Side-chain changes in a nanobody against an arrestin-like protein

The site posed a problem of mixed chemistry: on the target's strands, arginines and acidic side chains lay beside small hydrophobic patches and exposed backbone. A binder had to cover the nonpolar surface while accommodating charges of both signs. The target was an arrestin-like N-terminal domain-containing protein from Sorangium cellulosum, and the binder was a nanobody. Nothing was measured in the laboratory; all structures were modelled and every effect was judged by computation.

Target sequence: MAGRARRRGDRARRGRAVSARATIDLAGDRASYEAGEELAGVVRLTTLPGRPVPRVELAVLWLTEGRGSTDTGVVHAEVLTEGQQEAPAEGFSFRARLPLLPRSYRGDLIEIRWLVRVRCSAGLMKDDLIYDQPIIVR

Starting nanobody: DVQLVESGGGVVQPGGSLRLSCVASGYTIRNSDMGWYRQAPGKEREKVAHINVFSVAEYADSAKGRFTISRDESKNTVYLQMNSLRPEDTAAYYCRAFDWVGRDYYWGQGTLVTVSS

Predicted structure:
């Protein structure tokens, strides 16, 4: 497990009651995109019985890992819902245009990773619930 | 070590103005959503204003038209301009950050605003 990326929503919440669970379904079940292309998908939520859908936000971001300084960028962010009584059956659609730079990269010294990240509010004094979907930007 | 430090609170008469500042240290706010929250004695903490990484602002109904949130990344600071203050605005005001990249959130220590005759 050391050094591997975890699917945070799945592992961090095992054995606990959570107010919401989210999945990120990319259109066409794609994991790889060209720079400048439009990324699209659907966020699907499940809440505990009788609990409303919380505030849910989405970002598309990249980050560097490795030796030297970390660099980062959020290229898209939106509020999918401020909260509502029930999750829509079709989920929450999103679209984001990918920039021309940076591209995904894995070298010996540094890696550039791209993520679609969903954040579900858990309460003001609680950590938000985070769900990630990796993508590759060529 | 990440810190958010609020300032600019004080005592002001109804109808007055205050400008709150929240200076971040130990990280850059460039990839954070920022917000102002308040808590009056005996009440739950509530959102007042929120600004995302692209400077799109949202306001609670109680703040619309009177308060303005803004960010200045060059100073690593978020502001709340509060105009037309009312006694019901009396509260401790807290800055909150959510860092999209680090997945962390942070709270400031609060700054006290008192609106009274």
């Amino acid at each position: 497990m050391a050094g591997r990326a975890r699917r945070r929503g799945d592992r961090a919440r095992r054995g606990r009651a959570v107010s919401a669970r989210a999945t990120i379904d990319l259109a066409g079940d794609r994991a790889s995109y060209e720079a400048g292309e439009e990324l699209a998908g659907v966020v699907r939520l499940t809440t505990l019985p009788g609990r409303p859908v919380p505030r849910v936000e989405l970002a598309v971001l990249w980050l560097t890992e490795g030796r030297g300084s970390t660099d980062t960028g959020v290229v898209h962010a939106e509020v999918l819902t401020e909260g509502q009584q029930e999750a829509p059956a079709e989920g929450f659609s999103f679209r984001a245009r990918l920039p021309l730079l940076p591209r995904s990269y894995r070298g010996d010294l540094i890696e550039i990773r791209w993520l679609v990240r969903v954040r579900c509010s858990a309460g003001l004094m609680k950590d938000d619930l985070i769900y990630d979907q990796p993508i590759i930007v060529r | 070590d990440v810190q958010l430090v609020e300032s600019g609170g004080g005592v002001v008469q109804p109808g007055g103005s205050l400008r709150l500042s929240c200076v971040a240290s130990g990280y850059t706010i460039r990839n954070s959503d920022m917000g102002w929250y308040r808590q009056a004695p005996g009440k739950e903490r509530e959102k007042v204003a929120h600004i995302n990484v692209f400077s799109v602002a949202e306001y609670a109904d109680s703040a619309k038209g009177r308060f303005t949130i803004s960010r200045d990344e060059s100073k690593n600071t978020v502001y709340l301009q509060m105009n037309s203050l009312r006694p019901e605005d009396t509260a401790a005001y807290y800055c909150r950050a959510f860092d999209w990249v680090g997945r962390d959130y942070y709270w400031g220590q609060g700054t006290l605003v008192t609106v009274s005759s």

Residues were numbered sequentially along each chain, not by an antibody scheme. Each trial mutated the baseline, the best design up to that point, beginning with the starting nanobody.

Trial 1 evaluated V101W+Y105A in CDR3, and the resulting nanobody was predicted to bind more loosely than the baseline. Binder Val101 had rested against target Leu63 and Thr72, with a backbone hydrogen bond to Arg117, while binder Tyr105 had lain against target Lys126 and Asp127 and hydrogen-bonded to the latter. The variant could not be placed reliably. Crowding by the indole or loss of the phenol could have been responsible, and the two were not separated.

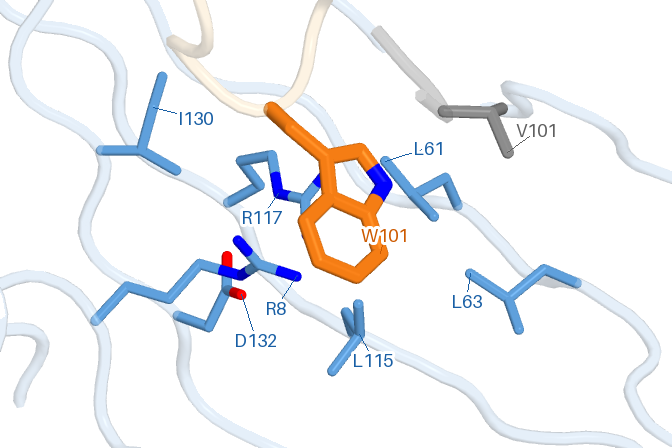
V101W laid onto the earlier pose near target Leu61, Leu63 and Arg117, with the old side chain gray, the new one orange and target residues blue. These views use one predicted model apiece and draw its polar contacts as dashes; the description keeps to bonds found in a majority of the models.

In trial 2, the predicted affinity conferred by F98Y roughly equalled that of the baseline. In CDR3, Phe98 had packed against target Arg119 and Ile130, and tyrosine kept only the arginine contact. Binder Asn31 also settled against target Thr72. Both rings can lie flat against an arginine, which may explain the tolerance, but the mutation was not kept.

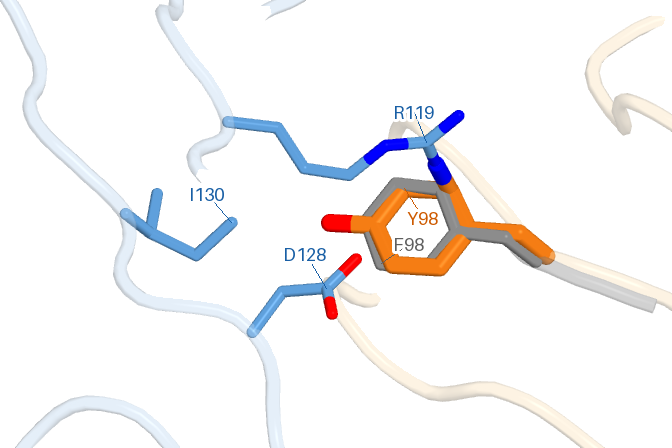
F98Y with target Arg119, Asp128 and Ile130.

Taken alone, the W100F variant of trial 3 was expected to bind less tightly than the baseline. Trp100 of CDR3 had spanned target Glu57, Leu58, Ala59, Val74, Arg117 and Arg119, and its backbone had hydrogen-bonded to Arg117. No dependable binding arrangement emerged with phenylalanine. The smaller ring probably could not cover both the nonpolar strand surface and the flanking arginines.

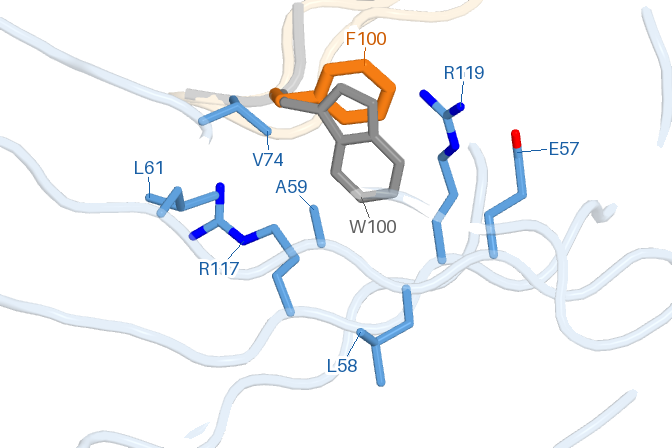
W100F laid onto the earlier pose, with target Glu57, Ala59, Val74, Arg117 and Arg119.

Introduced into the baseline in trial 4, N31R produced a predicted loss in binding. Asn31 of CDR1 had hydrogen-bonded to target Thr72 and to the backbone of Val74, and had also packed against that valine. The variant's position on the target was uncertain. A long, charged side chain plausibly fitted poorly where a short amide had sat close to the strand.

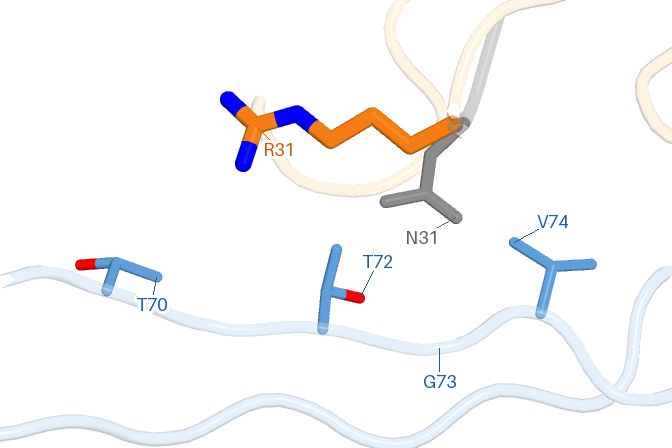
N31R with target Thr72, Gly73 and Val74.

With F98I, in trial 5, the nanobody was modelled as binding more loosely than the baseline. The phenyl ring that had covered target Arg119 and Ile130 gave way to a branched aliphatic group, and the complex was no longer well defined. Since tyrosine had been tolerated, the position appeared to need a flat aromatic face more than hydrophobicity alone.

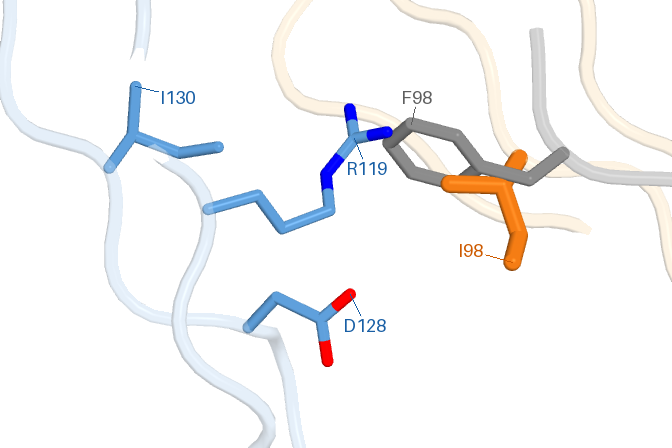
F98I with target Arg119, Asp128 and Ile130.

Trial 6 examined N31P, which gave a predicted binder about as tight as the baseline. Proline lost the asparagine's hydrogen bonds to target Thr72 and Val74 and made no consistent contact of its own. Those bonds therefore seemed dispensable, or were offset by a stiffer loop, and arginine's earlier penalty more likely reflected bulk or charge. Asn31 was retained.

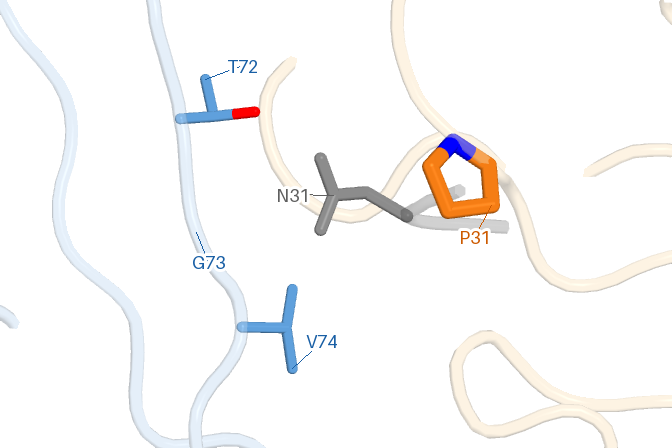
N31P with target Thr72, Gly73 and Val74.

In trial 7, the computed affinity conferred by R103K far exceeded that of the baseline. Arg103 of CDR3 had packed against target Arg117 and Ile130, with its positive charge close to that of Arg117. Lysine kept these contacts and the like-charge pairing, and also reached target Arg8. Elsewhere, binder Arg96 came near target Arg119. A slimmer side chain may have fitted better than a guanidinium, although the contacts did not account for so large a gain. R103K entered the baseline.

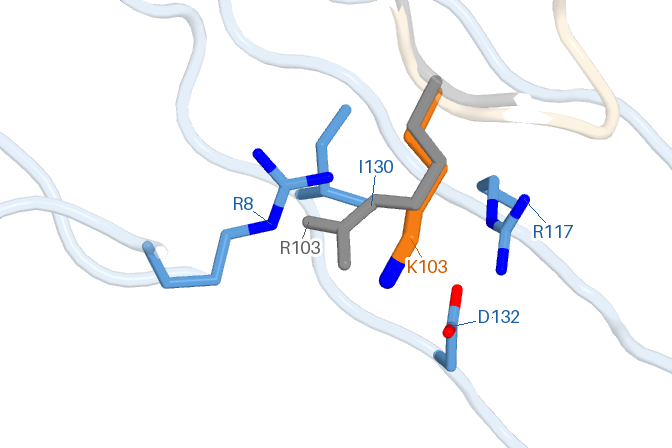
R103K with target Arg8, Arg117, Ile130 and Asp132.

On its own, the E58D variant of trial 8 was expected to bind less tightly than the baseline. Glu58 of CDR2 lay near the like-charged target Glu82, and aspartate remained near it. Binder Arg96 moved away from target Arg119, which should if anything have eased repulsion. The contacts thus did not explain the loss, and the mutation was set aside.

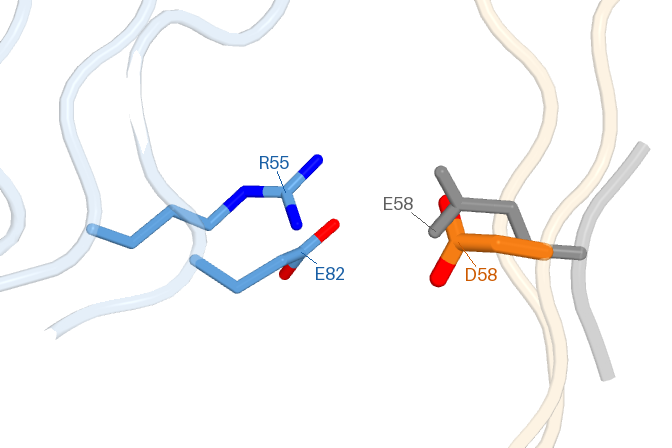
E58D with target Arg55 and Glu82.

Placed in the baseline in trial 9, R96Y produced a predicted gain in binding. Arg96, at the base of CDR3, had faced the positive charge of target Arg119, whereas tyrosine was neutral and only grazed target Leu124. In the binder framework, Tyr37, Lys47 and Gln109 gained contacts with target Met125, Leu124 and Met1, respectively, while binder Trp100 lost touch with target Leu58. Relief of repulsion probably helped the framework settle against the target. R96Y was carried forward.

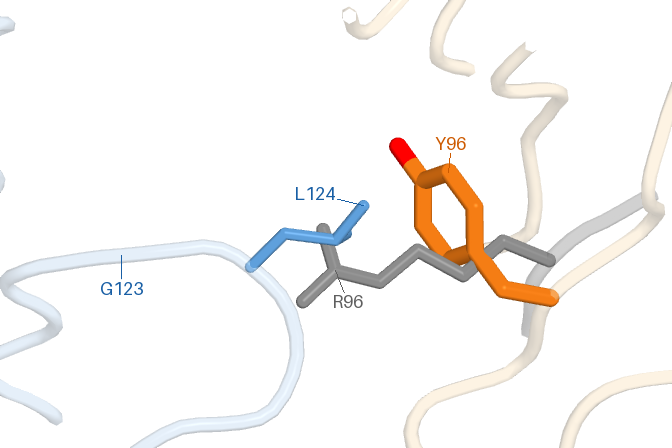
R96Y with target Gly123 and Leu124.

With V53P+E58D in CDR2, in trial 10, the nanobody was modelled as binding more tightly than the baseline. Val53 had packed on target Val74, and proline merely brushed Val74 and Ala77. Asp58 kept the salt bridge to target Arg55 that Glu58 made in this baseline, and now packed against Glu82 despite their like charges. Binder Lys47 left target Leu124 to pair with Glu82, binder His50 hydrogen-bonded to target Arg55, and binder Asp33 formed a salt bridge with target Arg119. Proline may have reshaped the loop to favor this polar network. However, V53P was never tested alone and the baseline had changed since trial 8, so neither mutation could be credited individually. Both were kept.

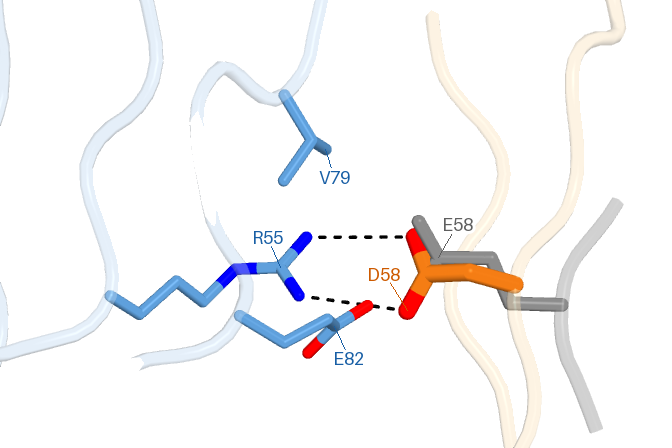
E58D with target Arg55, Val79 and Glu82.

Trial 11 assessed F54P, and the resulting nanobody was predicted to be a much looser binder than the baseline. Phe54 of CDR2 had lain along the target strand from Val74 through Val75 and His76 to Ala77; proline made no lasting contact. Binder Pro53 moved onto target Val74, but the salt bridges from binder Asp33 and Asp58 disappeared, as did the contact of binder Phe98 with target Ile130. The ring appeared to anchor the wider interface, though consecutive prolines could also have distorted the loop.

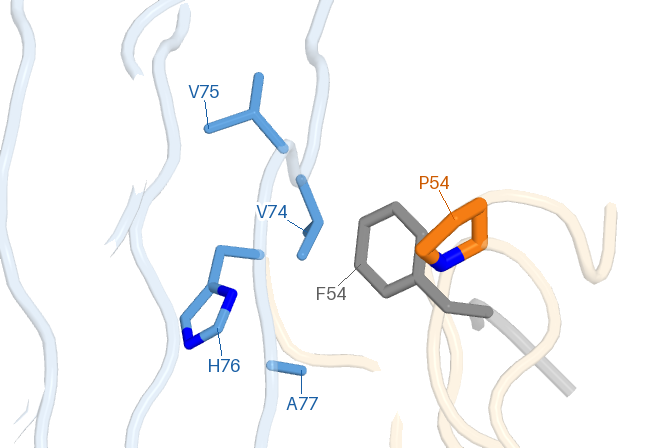
F54P with target Val74, Val75, His76 and Ala77.

In trial 12, the predicted affinity conferred by F98L+Y106K trailed far behind that of the baseline. Within CDR3, Phe98 had covered target Arg119 and Ile130, while Tyr106 had lacked a stable partner. The variant adopted no credible binding geometry. Losing the ring at 98 was consistent with the isoleucine result, but Lys106 also added positive charge near the target's arginine-rich N-terminus, so the cause remained shared or unresolved.

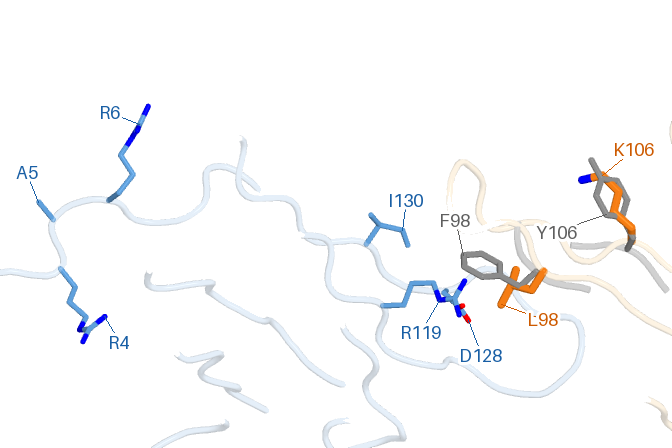
F98L+Y106K with target Arg4, Arg6, Arg119 and Ile130.

Taken alone, the D33S variant of trial 13 was expected to bind more tightly than the baseline. Asp33 of CDR1 had formed a salt bridge with target Arg119 but sat close to the like-charged Glu57. Serine gave up the bridge and only lightly touched Glu57. Binder His50 gained packing against target Arg55, while binder Tyr105 lost contacts with target Met125 and Asp128. Between opposite charges, a small neutral group apparently served better than a salt bridge accompanied by repulsion. D33S joined the baseline.

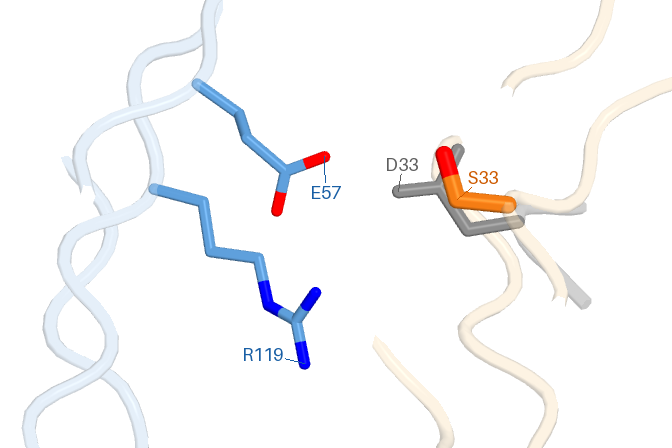
D33S with target Glu57 and Arg119.

Introduced in trial 14, K103L produced no net change in predicted binding relative to the baseline. Leucine preserved the packing on target Arg117 and Ile130 and removed the like-charge pairing, and binder Tyr37 gained a contact with target Met125. The lack of improvement suggested that lysine's charge cost little and that its hydrocarbon portion did the useful work. Lys103 stayed.

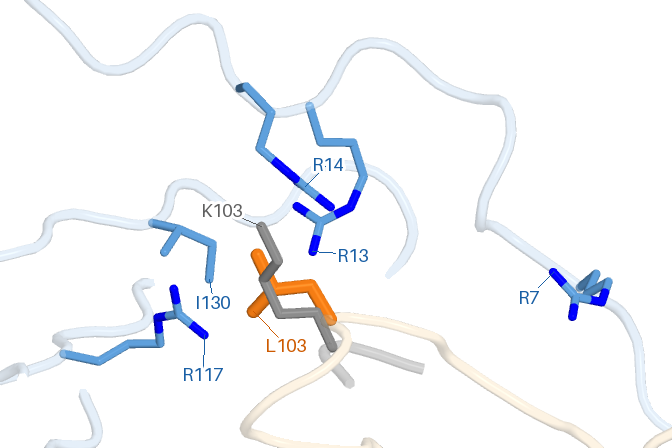
K103L with target Arg7, Arg117 and Ile130.

With S33K, in trial 15, the nanobody was modelled as binding more loosely than the baseline. Where serine had scarcely reached target Glu57, lysine packed against it and formed a salt bridge, but also approached target Arg55 and Arg119. Binder His50 and Asp58 lost their packing on target Arg55 and Glu82, respectively, although binder Arg30 gained a salt bridge with target Asp71. This mirrored the aspartate case: either charge found a partner but also a repelling neighbor, which probably explained the preference for serine.

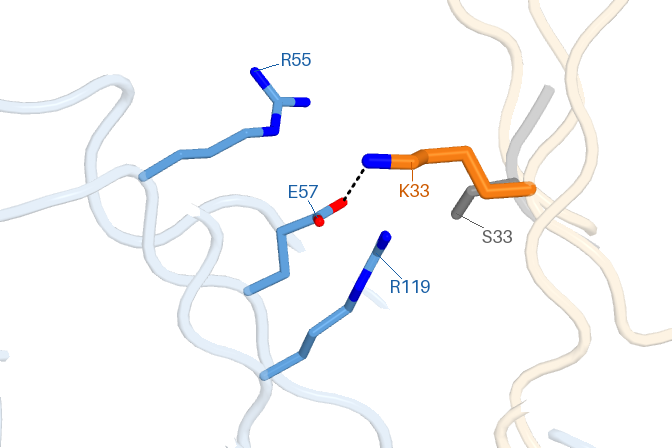
S33K with target Arg55, Glu57 and Arg119.

Trial 16 evaluated K103V, and the resulting nanobody was predicted to bind about as tightly as the baseline. Valine still packed against target Arg117 and Ile130, without lysine's charge, and binder Tyr105 gained packing and a hydrogen bond with target Asp128. With lysine, leucine and valine comparable, the earlier gain at 103 seemed to have come mainly from removing arginine. The baseline was unchanged.

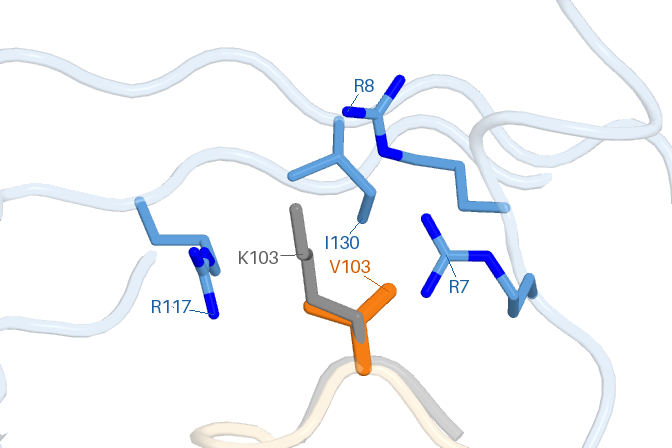
K103V with target Arg7, Arg8, Arg117 and Ile130.

In trial 17, the computed affinity conferred by V101N fell far below that of the baseline. Asparagine retained valine's contact with target Thr72 and its backbone hydrogen bond to Arg117, but lost the packing on Leu63. Because the two side chains are similar in size, the likely cause was a polar amide at a site suited to hydrocarbon. Val101 was retained.

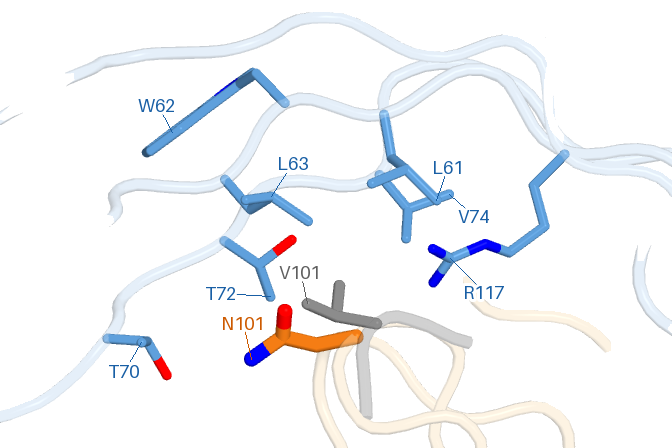
V101N with target Leu61, Leu63, Thr72 and Arg117.

The best design overall was the baseline established in trial 13, carrying D33S+V53P+E58D+R96Y+R103K. It was predicted to bind far more tightly than the starting nanobody, and its interface was modelled with confidence. In that model, binder Tyr96 hydrogen-bonded to target Arg119, and binder Tyr105, Tyr106, Trp107 and Gln109 lay along the target's N-terminal segment.

Final nanobody: DVQLVESGGGVVQPGGSLRLSCVASGYTIRNSSMGWYRQAPGKEREKVAHINPFSVADYADSAKGRFTISRDESKNTVYLQMNSLRPEDTAAYYCYAFDWVGKDYYWGQGTLVTVSS

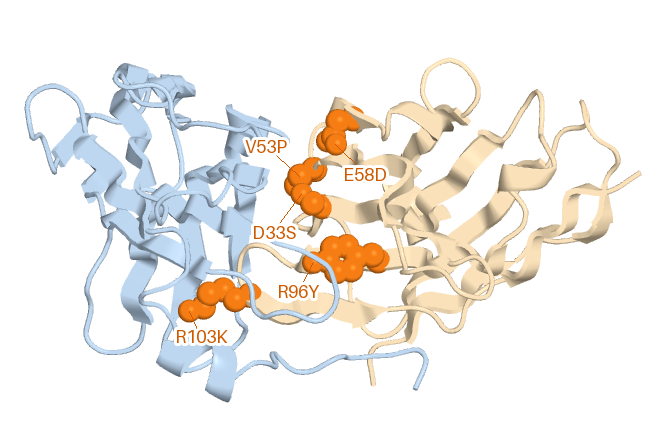
The final complex, with the target pale blue, the binder pale orange and side chains that differ from the start as orange spheres.

For this target, the predictions favored an interface carried by aromatic and hydrophobic binder residues: tryptophan at 100 across target Ala59, Val74, Arg117 and Arg119; phenylalanine at 54 along target Val74 to Ala77; an aromatic ring at 98 against target Arg119; and valine at 101 against target Leu63. Around this core they favored a small neutral residue at 33, tyrosine over arginine at 96, and lysine or an aliphatic residue at 103. Asp58 was favored only in the design that also held Pro53 and Tyr96. The predictions argued against shrinking or removing the central rings, an amide at 101, arginine at 31, 96 or 103, and either charge at 33, where a salt bridge came with repulsion from a neighboring target residue.